Side-chain preferences of a nanobody designed against FliT

The starting design is a 114-residue nanobody modelled against the flagellar protein FliT from an unclassified Candidatus Arthromitus. It lies across a helical surface, which it meets mainly through CDR2, with help from CDR1, CDR3 and the framework. All structures here are predictions, and every statement about binding comes from scoring their interfaces, not from measurement.

Target sequence: MEELVYNQLKIFKDLTMRIIDAVNFEDTELVLDLMDERQIILNELDGCDKDVLIKCANDLDIIKMDLLLESLMKNKISDIYNEIKNISRERKTVQAYNNNNSSNYSAFVYEV

Starting nanobody: QVQLVESGGGLVQAGGSLRLSCAASGSISNAKQLGWYRQAPGKQRELVAAIYKHAGTVYADSVKGRFTLSRDNAKNTVYLQMNSLKPEDTAVYYCNVNLRNEYWGQGTQVTVSS

Structure prediction before any mutation:
């Protein structure tokens, strides 16, 4: 029982490492497949002794690996957000530059 | 819909061997996970062995080194080779395949006599 839980969590950990790689390669379909495989393991473990589960997860550093994946996903989301902000700033800068180089045009600053 | 039909169960003496087969009515090549469970009388169903599409194979502690899980995608069949059988291996064995949906066979009885 405890060795089976440990071995299933080893597979869970390996799948998590593969998800990290798939996110970095932007392979969305593979990410979804790997997450489905992880979910199958979680469903299998749903009925096991919580003390055994916690012990095995600690021995394998499962929490650490999940935090690594979470951090990676947050960084990807943050990068997308910053790219959107840079596009908006570039539009405002181009607008201001064009207005300043034309004596007949007023300068507008976009509020937001 | 995928139908799963187990075969190869029966009565065998301790130390003997059996090979279980699970024939699927459709393709299993893209299964997320597939394998075998067993349930002895009065006990909960337990995982015996499973193959994960992108990861390794898992075996229950009690069968490791004695049982071998394999698959033949061309025949849409999952196998469980059971060697060095013990009376405690006596159970109904169920095939399980996770595709888009989860599928179960009806089970095959394995009885190991002393």
């Amino acid at each position: 029982m405890e060795e089976l839980v440990y071995n299933q969590l080893k597979i869970f950990k390996d799948l998590t490492m593969r998800i990290i790689d798939a996110v970095n390669f932007e392979d969305t379909e593979l990410v979804l497949d790997l997450m489905d495989e992880r979910q199958i393991i979680l469903n299998e473990l749903d009925g096991c002794d919580k003390d055994v589960l916690i012990k095995c997860a600690n021995d394998l550093d499962i929490i650490k690996m999940d935090l690594l994946l979470e951090s990676l996903m947050k960084n990807k989301i943050s990068d997308i957000y910053n790219e959107i902000k840079n596009i908006s700033r570039e539009r405002k800068t181009v607008q201001a530059y064009n207005n300043n180089n034309s004596s007949n045009y007023s300068a507008f600053v976009y509020e937001v | 819909q995928v139908q799963l039909v187990e075969s190869g169960g029966g009565l065998v003496q301790a130390g003997g061997s059996l090979r279980l087969s699970c024939a699927a009515s459709g393709s299993i090549s893209n299964a997320k996970q597939l394998g075998w469970y067993r349930q002895a009388p009065g006990k909960q169903r337990e995982l015996v062995a499973a193959i994960y599409k992108h990861a390794g194979t898992v075996y229950a502690d009690s069968v490791k080194g004695r049982f071998t899980l394999s698959r033949d995608n061309a025949k849409n069949t999952v196998y469980l080779q059971m060697n060095s059988l013990k009376p405690e291996d006596t159970a109904v064995y169920y095939c399980n395949v996770n595709l888009r949906n989860e599928y179960w066979g009806q089970g095959t009885q394995v009885t190991v006599s002393s």

Numbering is sequential along each chain and follows no antibody scheme. Binder Y52, A55 and V58 gather around target I11, while binder H54 hydrogen-bonds to target R18 and E37. Binder K32, K53 and K64 form salt bridges with target D36, D33 and E3, respectively. Each mutant is made from the running best, initially this design, and compared with it.

The first mutant carries V58L in CDR2, where valine touches only target I11. Predicted affinity rises, and the mutant becomes the running best. Leucine keeps I11 and also reaches target L4, N7 and Q8, suggesting that a longer nonpolar side chain covers this helix better. Elsewhere, binder Q33 and Y52 gain hydrogen bonds to target E44, although some other contacts lapse.

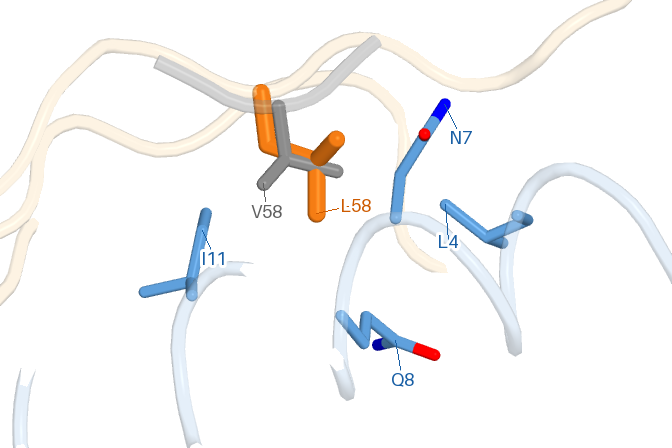
V58L beside target L4, N7, Q8 and I11, with the old side chain in gray, the new one in orange and target residues in blue. Each close-up shows one of several predicted models, with close polar atoms joined by dashes; the discussion ignores those that don't recur across predictions.

H54W replaces the CDR2 histidine that rests against target L30, L34 and E37 and hydrogen-bonds to R18 and E37. The mutant scores far below the running best and is dropped. It cannot be placed reliably on the target, so there are no contacts to explain the loss.

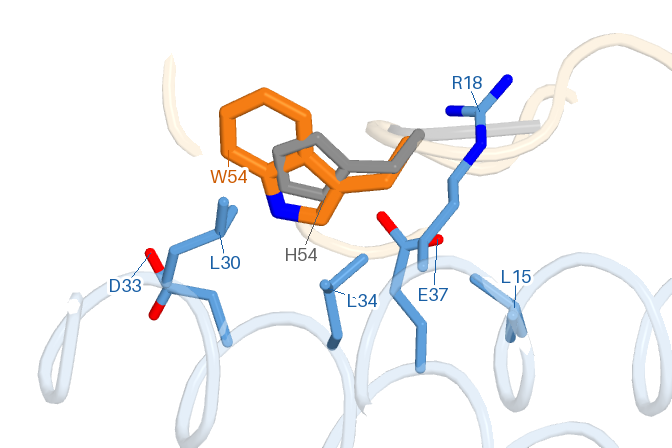
H54W with target R18, L30, L34 and E37.

L58E puts a carboxylate where leucine meets target L4, N7, Q8 and I11. Predicted binding is much weaker, and leucine stays. The model finds no dependable arrangement for the complex. A negative charge probably suits neither this partly nonpolar patch nor the acidic target as a whole.

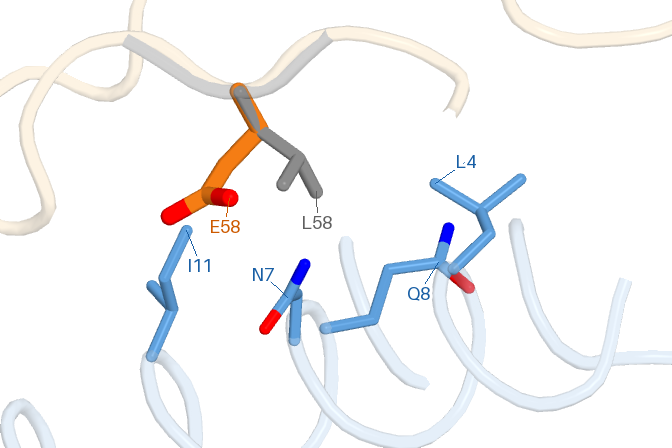
L58E laid onto the earlier design's pose, near target L4, N7, Q8 and I11.

A55S changes a CDR2 alanine that only grazes target I11, D14, L15 and E37. By the model, this mutant is more likely to bind, and it is carried forward. Serine sits against I11 and hydrogen-bonds to E37 through both side chain and backbone. Binder K53 regains a backbone hydrogen bond to E37, while H54 gives up its side-chain bond there. The small hydroxyl plausibly helps seat the loop around this carboxylate.

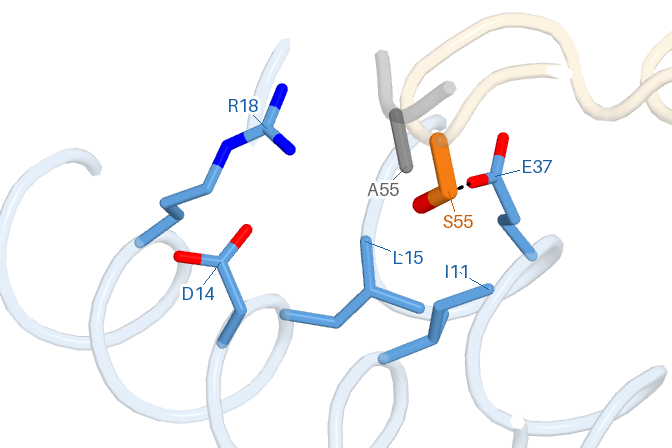
A55S among target I11, D14, L15 and E37.

In CDR1, Q33K replaces a glutamine that leans on target I40. Predicted binding is stronger, so the running best now carries V58L, A55S and Q33K. Lysine preserves the I40 contact and adds a salt bridge to target E44. The likely advantage is that its hydrocarbon stem suits the isoleucine while its charged tip reaches the acid.

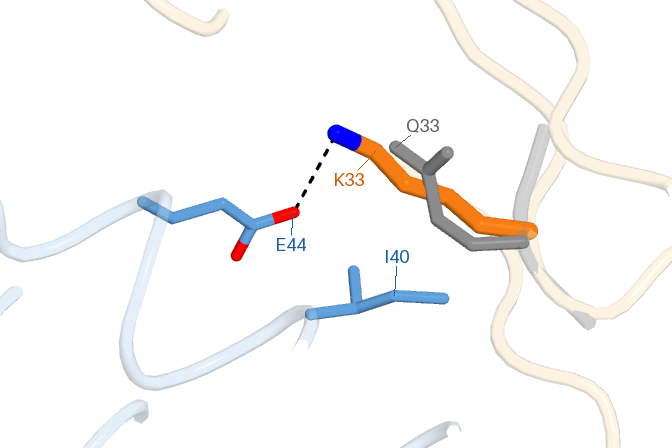
Q33K beside target I40 and E44.

H54W is now made in this background, where histidine touches target L34 and E37, hydrogen-bonds to D33 and makes backbone bonds to R18 and E37. Predicted affinity is about the same, and histidine is retained. Tryptophan keeps the backbone bonds and trades the D33 hydrogen bond for packing against R18, L30 and D33. The intervening A55S and Q33K may make its bulk easier to accommodate, but their roles cannot be separated.

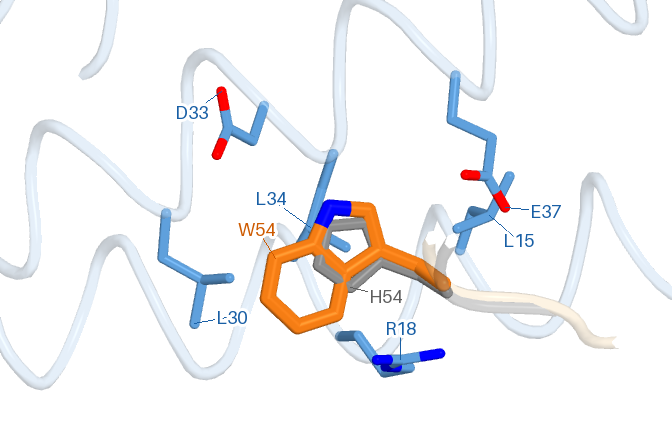
H54W with target R18, L30, D33, L34 and E37.

Y52M alters the CDR2 tyrosine that spans target I11, E37, I41 and E44 and hydrogen-bonds to E44. Predicted affinity falls sharply, and the substitution is discarded. Methionine touches E37, I40 and I41 but loses I11 and E44. Binder Y37 picks up E44, yet this apparently cannot replace a broad ring with its own hydroxyl.

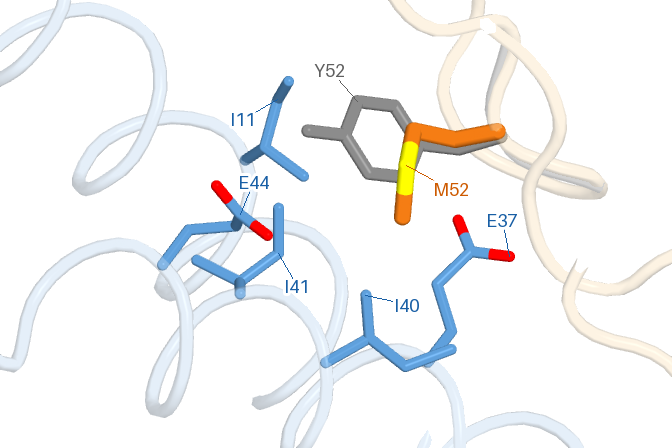
Y52M among target I11, E37, I40, I41 and E44.

S55A removes the hydroxyl from the serine that touches target I11 and bonds to E37. This reversion scores far below the running best, which keeps its serine. Alanine still meets I11, but its hydrogen bonds to E37 are gone, as is the backbone bond from binder K53. The result supports the idea that serine organizes its neighbours as well as making contacts of its own.

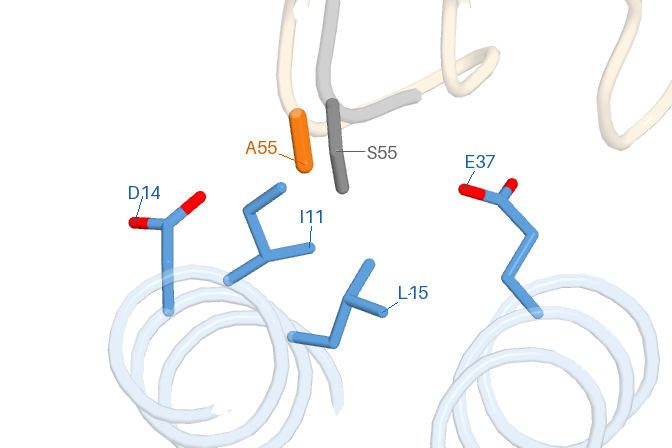
S55A near target I11, D14, L15 and E37.

Y52V puts a short, branched side chain in place of the ring lying across target I11, E37, I41 and E44. By the model, the mutant is much less likely to bind, and it is set aside. Valine reaches only I11, and binder K53 and S55 lose their backbone bonds to E37. The tyrosine therefore seems to support the placement of the whole loop.

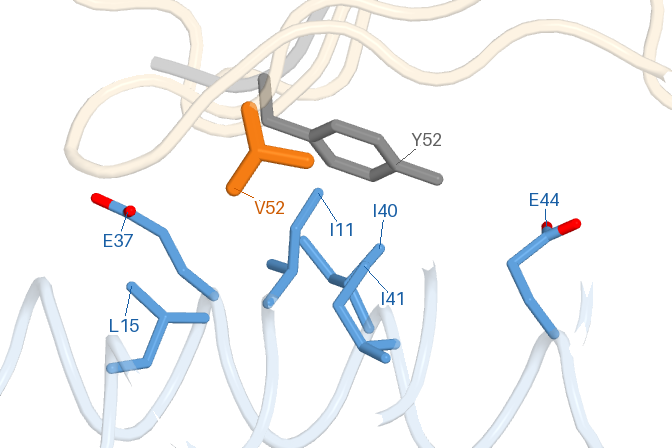
Y52V with target I11, E37, I41 and E44.

L58R introduces a positive charge at the leucine, which in the running best contacts target L4, N7 and Q8. Predicted binding is far weaker, so leucine remains. Arginine touches and hydrogen-bonds to Q8 but leaves L4 and N7. Since both charges fare badly here, nonpolar packing probably matters more at this position than complementing the target's overall charge.

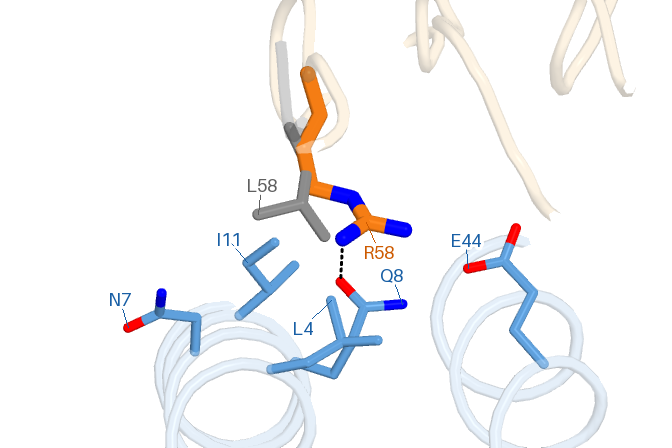
L58R beside target L4, N7, Q8 and I11.

K53R exchanges the CDR2 lysine that forms a salt bridge with target D33 and a backbone hydrogen bond with E37. The mutant scores about level with the running best and is not adopted. Arginine reproduces these contacts, so either basic side chain appears adequate.

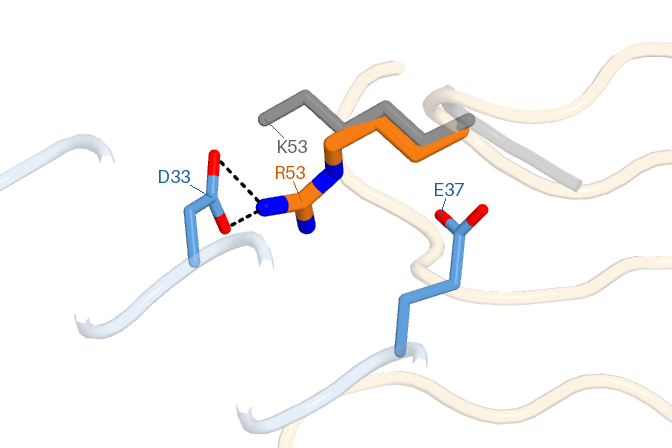
K53R next to target D33 and E37.

H54F places a nonpolar ring where histidine hydrogen-bonds to target D33 and rests on L34 and E37. Predicted affinity hardly moves, and the running best stands. Phenylalanine retains the backbone bonds to R18 and E37 and adds packing against L30 and D33, but the D33 hydrogen bond and the salt bridge from binder K53 disappear. The extra packing may roughly offset these polar losses.

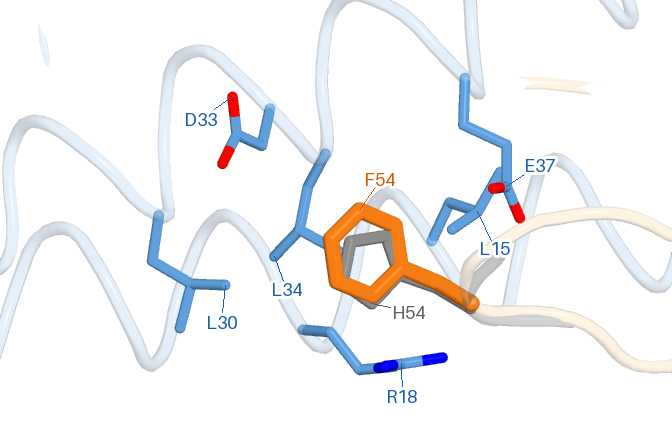
H54F among target R18, L30, D33, L34 and E37.

Y52K swaps the tyrosine that touches target I11, E37, I41 and E44 for a flexible cation. Predicted affinity falls steeply, and tyrosine is kept. No trustworthy placement of the binder emerges. Despite the nearby acids, lysine presumably cannot supply the flat surface that the ring offers the two isoleucines.

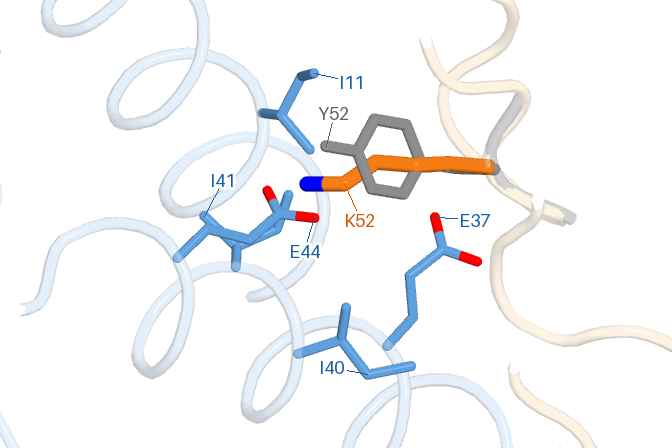
Y52K laid onto the earlier design's pose, near target I11, E37, I41 and E44.

S55P brings proline to the site where serine meets target I11 and hydrogen-bonds to E37. The model rates this mutant far less likely to bind, and it goes no further. Proline makes no consistent contact, and binder K53 loses its bonds to both D33 and E37. Lacking a hydroxyl and a backbone NH, proline cannot donate hydrogen bonds, and it may also distort the loop.

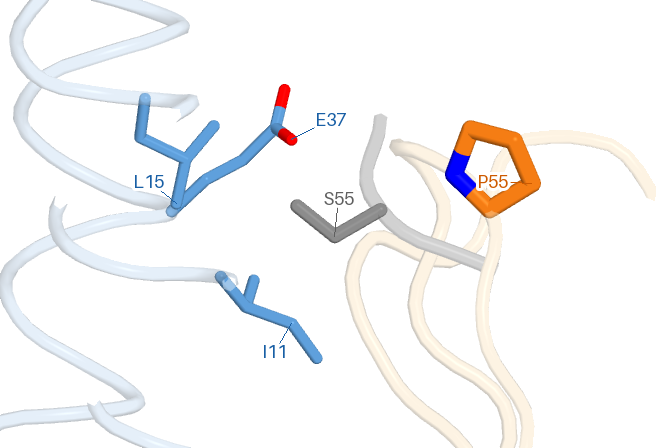
S55P with target I11, L15 and E37.

S55R replaces the same serine, with its contacts to target I11 and E37, by a long basic residue. The mutant scores far below the running best and is rejected. The model cannot settle on how it sits. Arginine may simply be too large for this site, however complementary its charge.

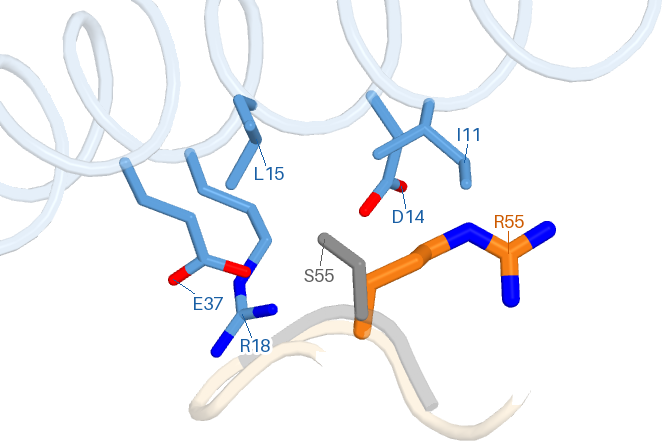
S55R near target I11, D14, R18 and E37.

L58F sets an aromatic ring where leucine lies against target L4, N7 and Q8. Predicted binding is essentially unchanged, and leucine is carried on. Phenylalanine holds L4 and Q8, and binder Y52 gains a hydrogen bond to Q8, while binder D61 and K64 lose bonds to target L4 and E3. This fits a preference for a nonpolar residue larger than valine, with no evident benefit beyond leucine.

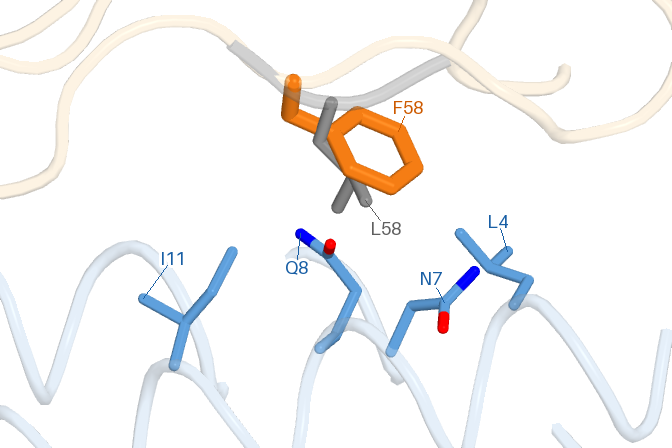
L58F beside target L4, N7, Q8 and I11.

S55F exchanges the serine that touches target I11 and bonds to E37 for a nonpolar ring. Predicted affinity falls a long way, and serine stays. Phenylalanine contacts I11 and D14 but makes no bond to E37, and the backbone bond from binder K53 is lost again. Added surface apparently cannot make up for the hydrogen bonds around E37.

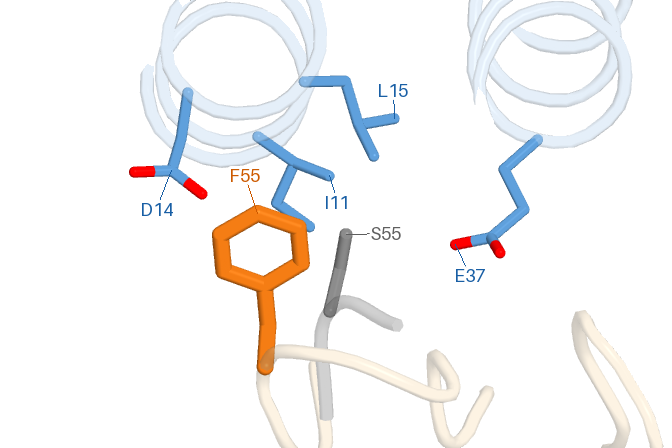
S55F among target I11, D14, L15 and E37.

The best design overall combines Q33K, A55S and V58L. It scores far above the starting nanobody, although its interface is predicted with only moderate confidence.

Final nanobody: QVQLVESGGGLVQAGGSLRLSCAASGSISNAKKLGWYRQAPGKQRELVAAIYKHSGTLYADSVKGRFTLSRDNAKNTVYLQMNSLKPEDTAVYYCNVNLRNEYWGQGTQVTVSS

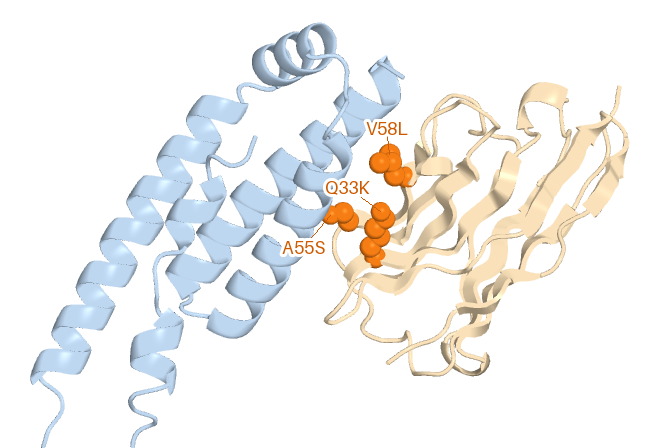
The final complex, with the target in pale blue, the binder in pale orange and the side chains from Q33K, A55S and V58L as orange spheres.

For this target, the predictions favor a CDR2 loop that hydrogen-bonds closely around target E37. Binder positions 52 and 55 appear the most demanding of those varied. Tyrosine at 52 spans target I11 and I41 and bonds to E44, while serine at 55 offers E37 a small hydrogen-bond donor. Position 58 does best with a sizeable nonpolar side chain, leucine or phenylalanine, against target L4 and Q8.

Around this centre, the predictions favor basic residues that face particular acids: lysine at binder position 33 for target E44, and lysine or arginine at 53 for target D33. Position 54 accepts histidine, phenylalanine or tryptophan in the final background, all with the same backbone bonds, though tolerance of tryptophan depends on the rest of the binder. The predictions argue against either charge at 58, methionine, valine or lysine at 52, and any substitution at 55 that removes the hydroxyl, whether alanine, proline or a bulky side chain.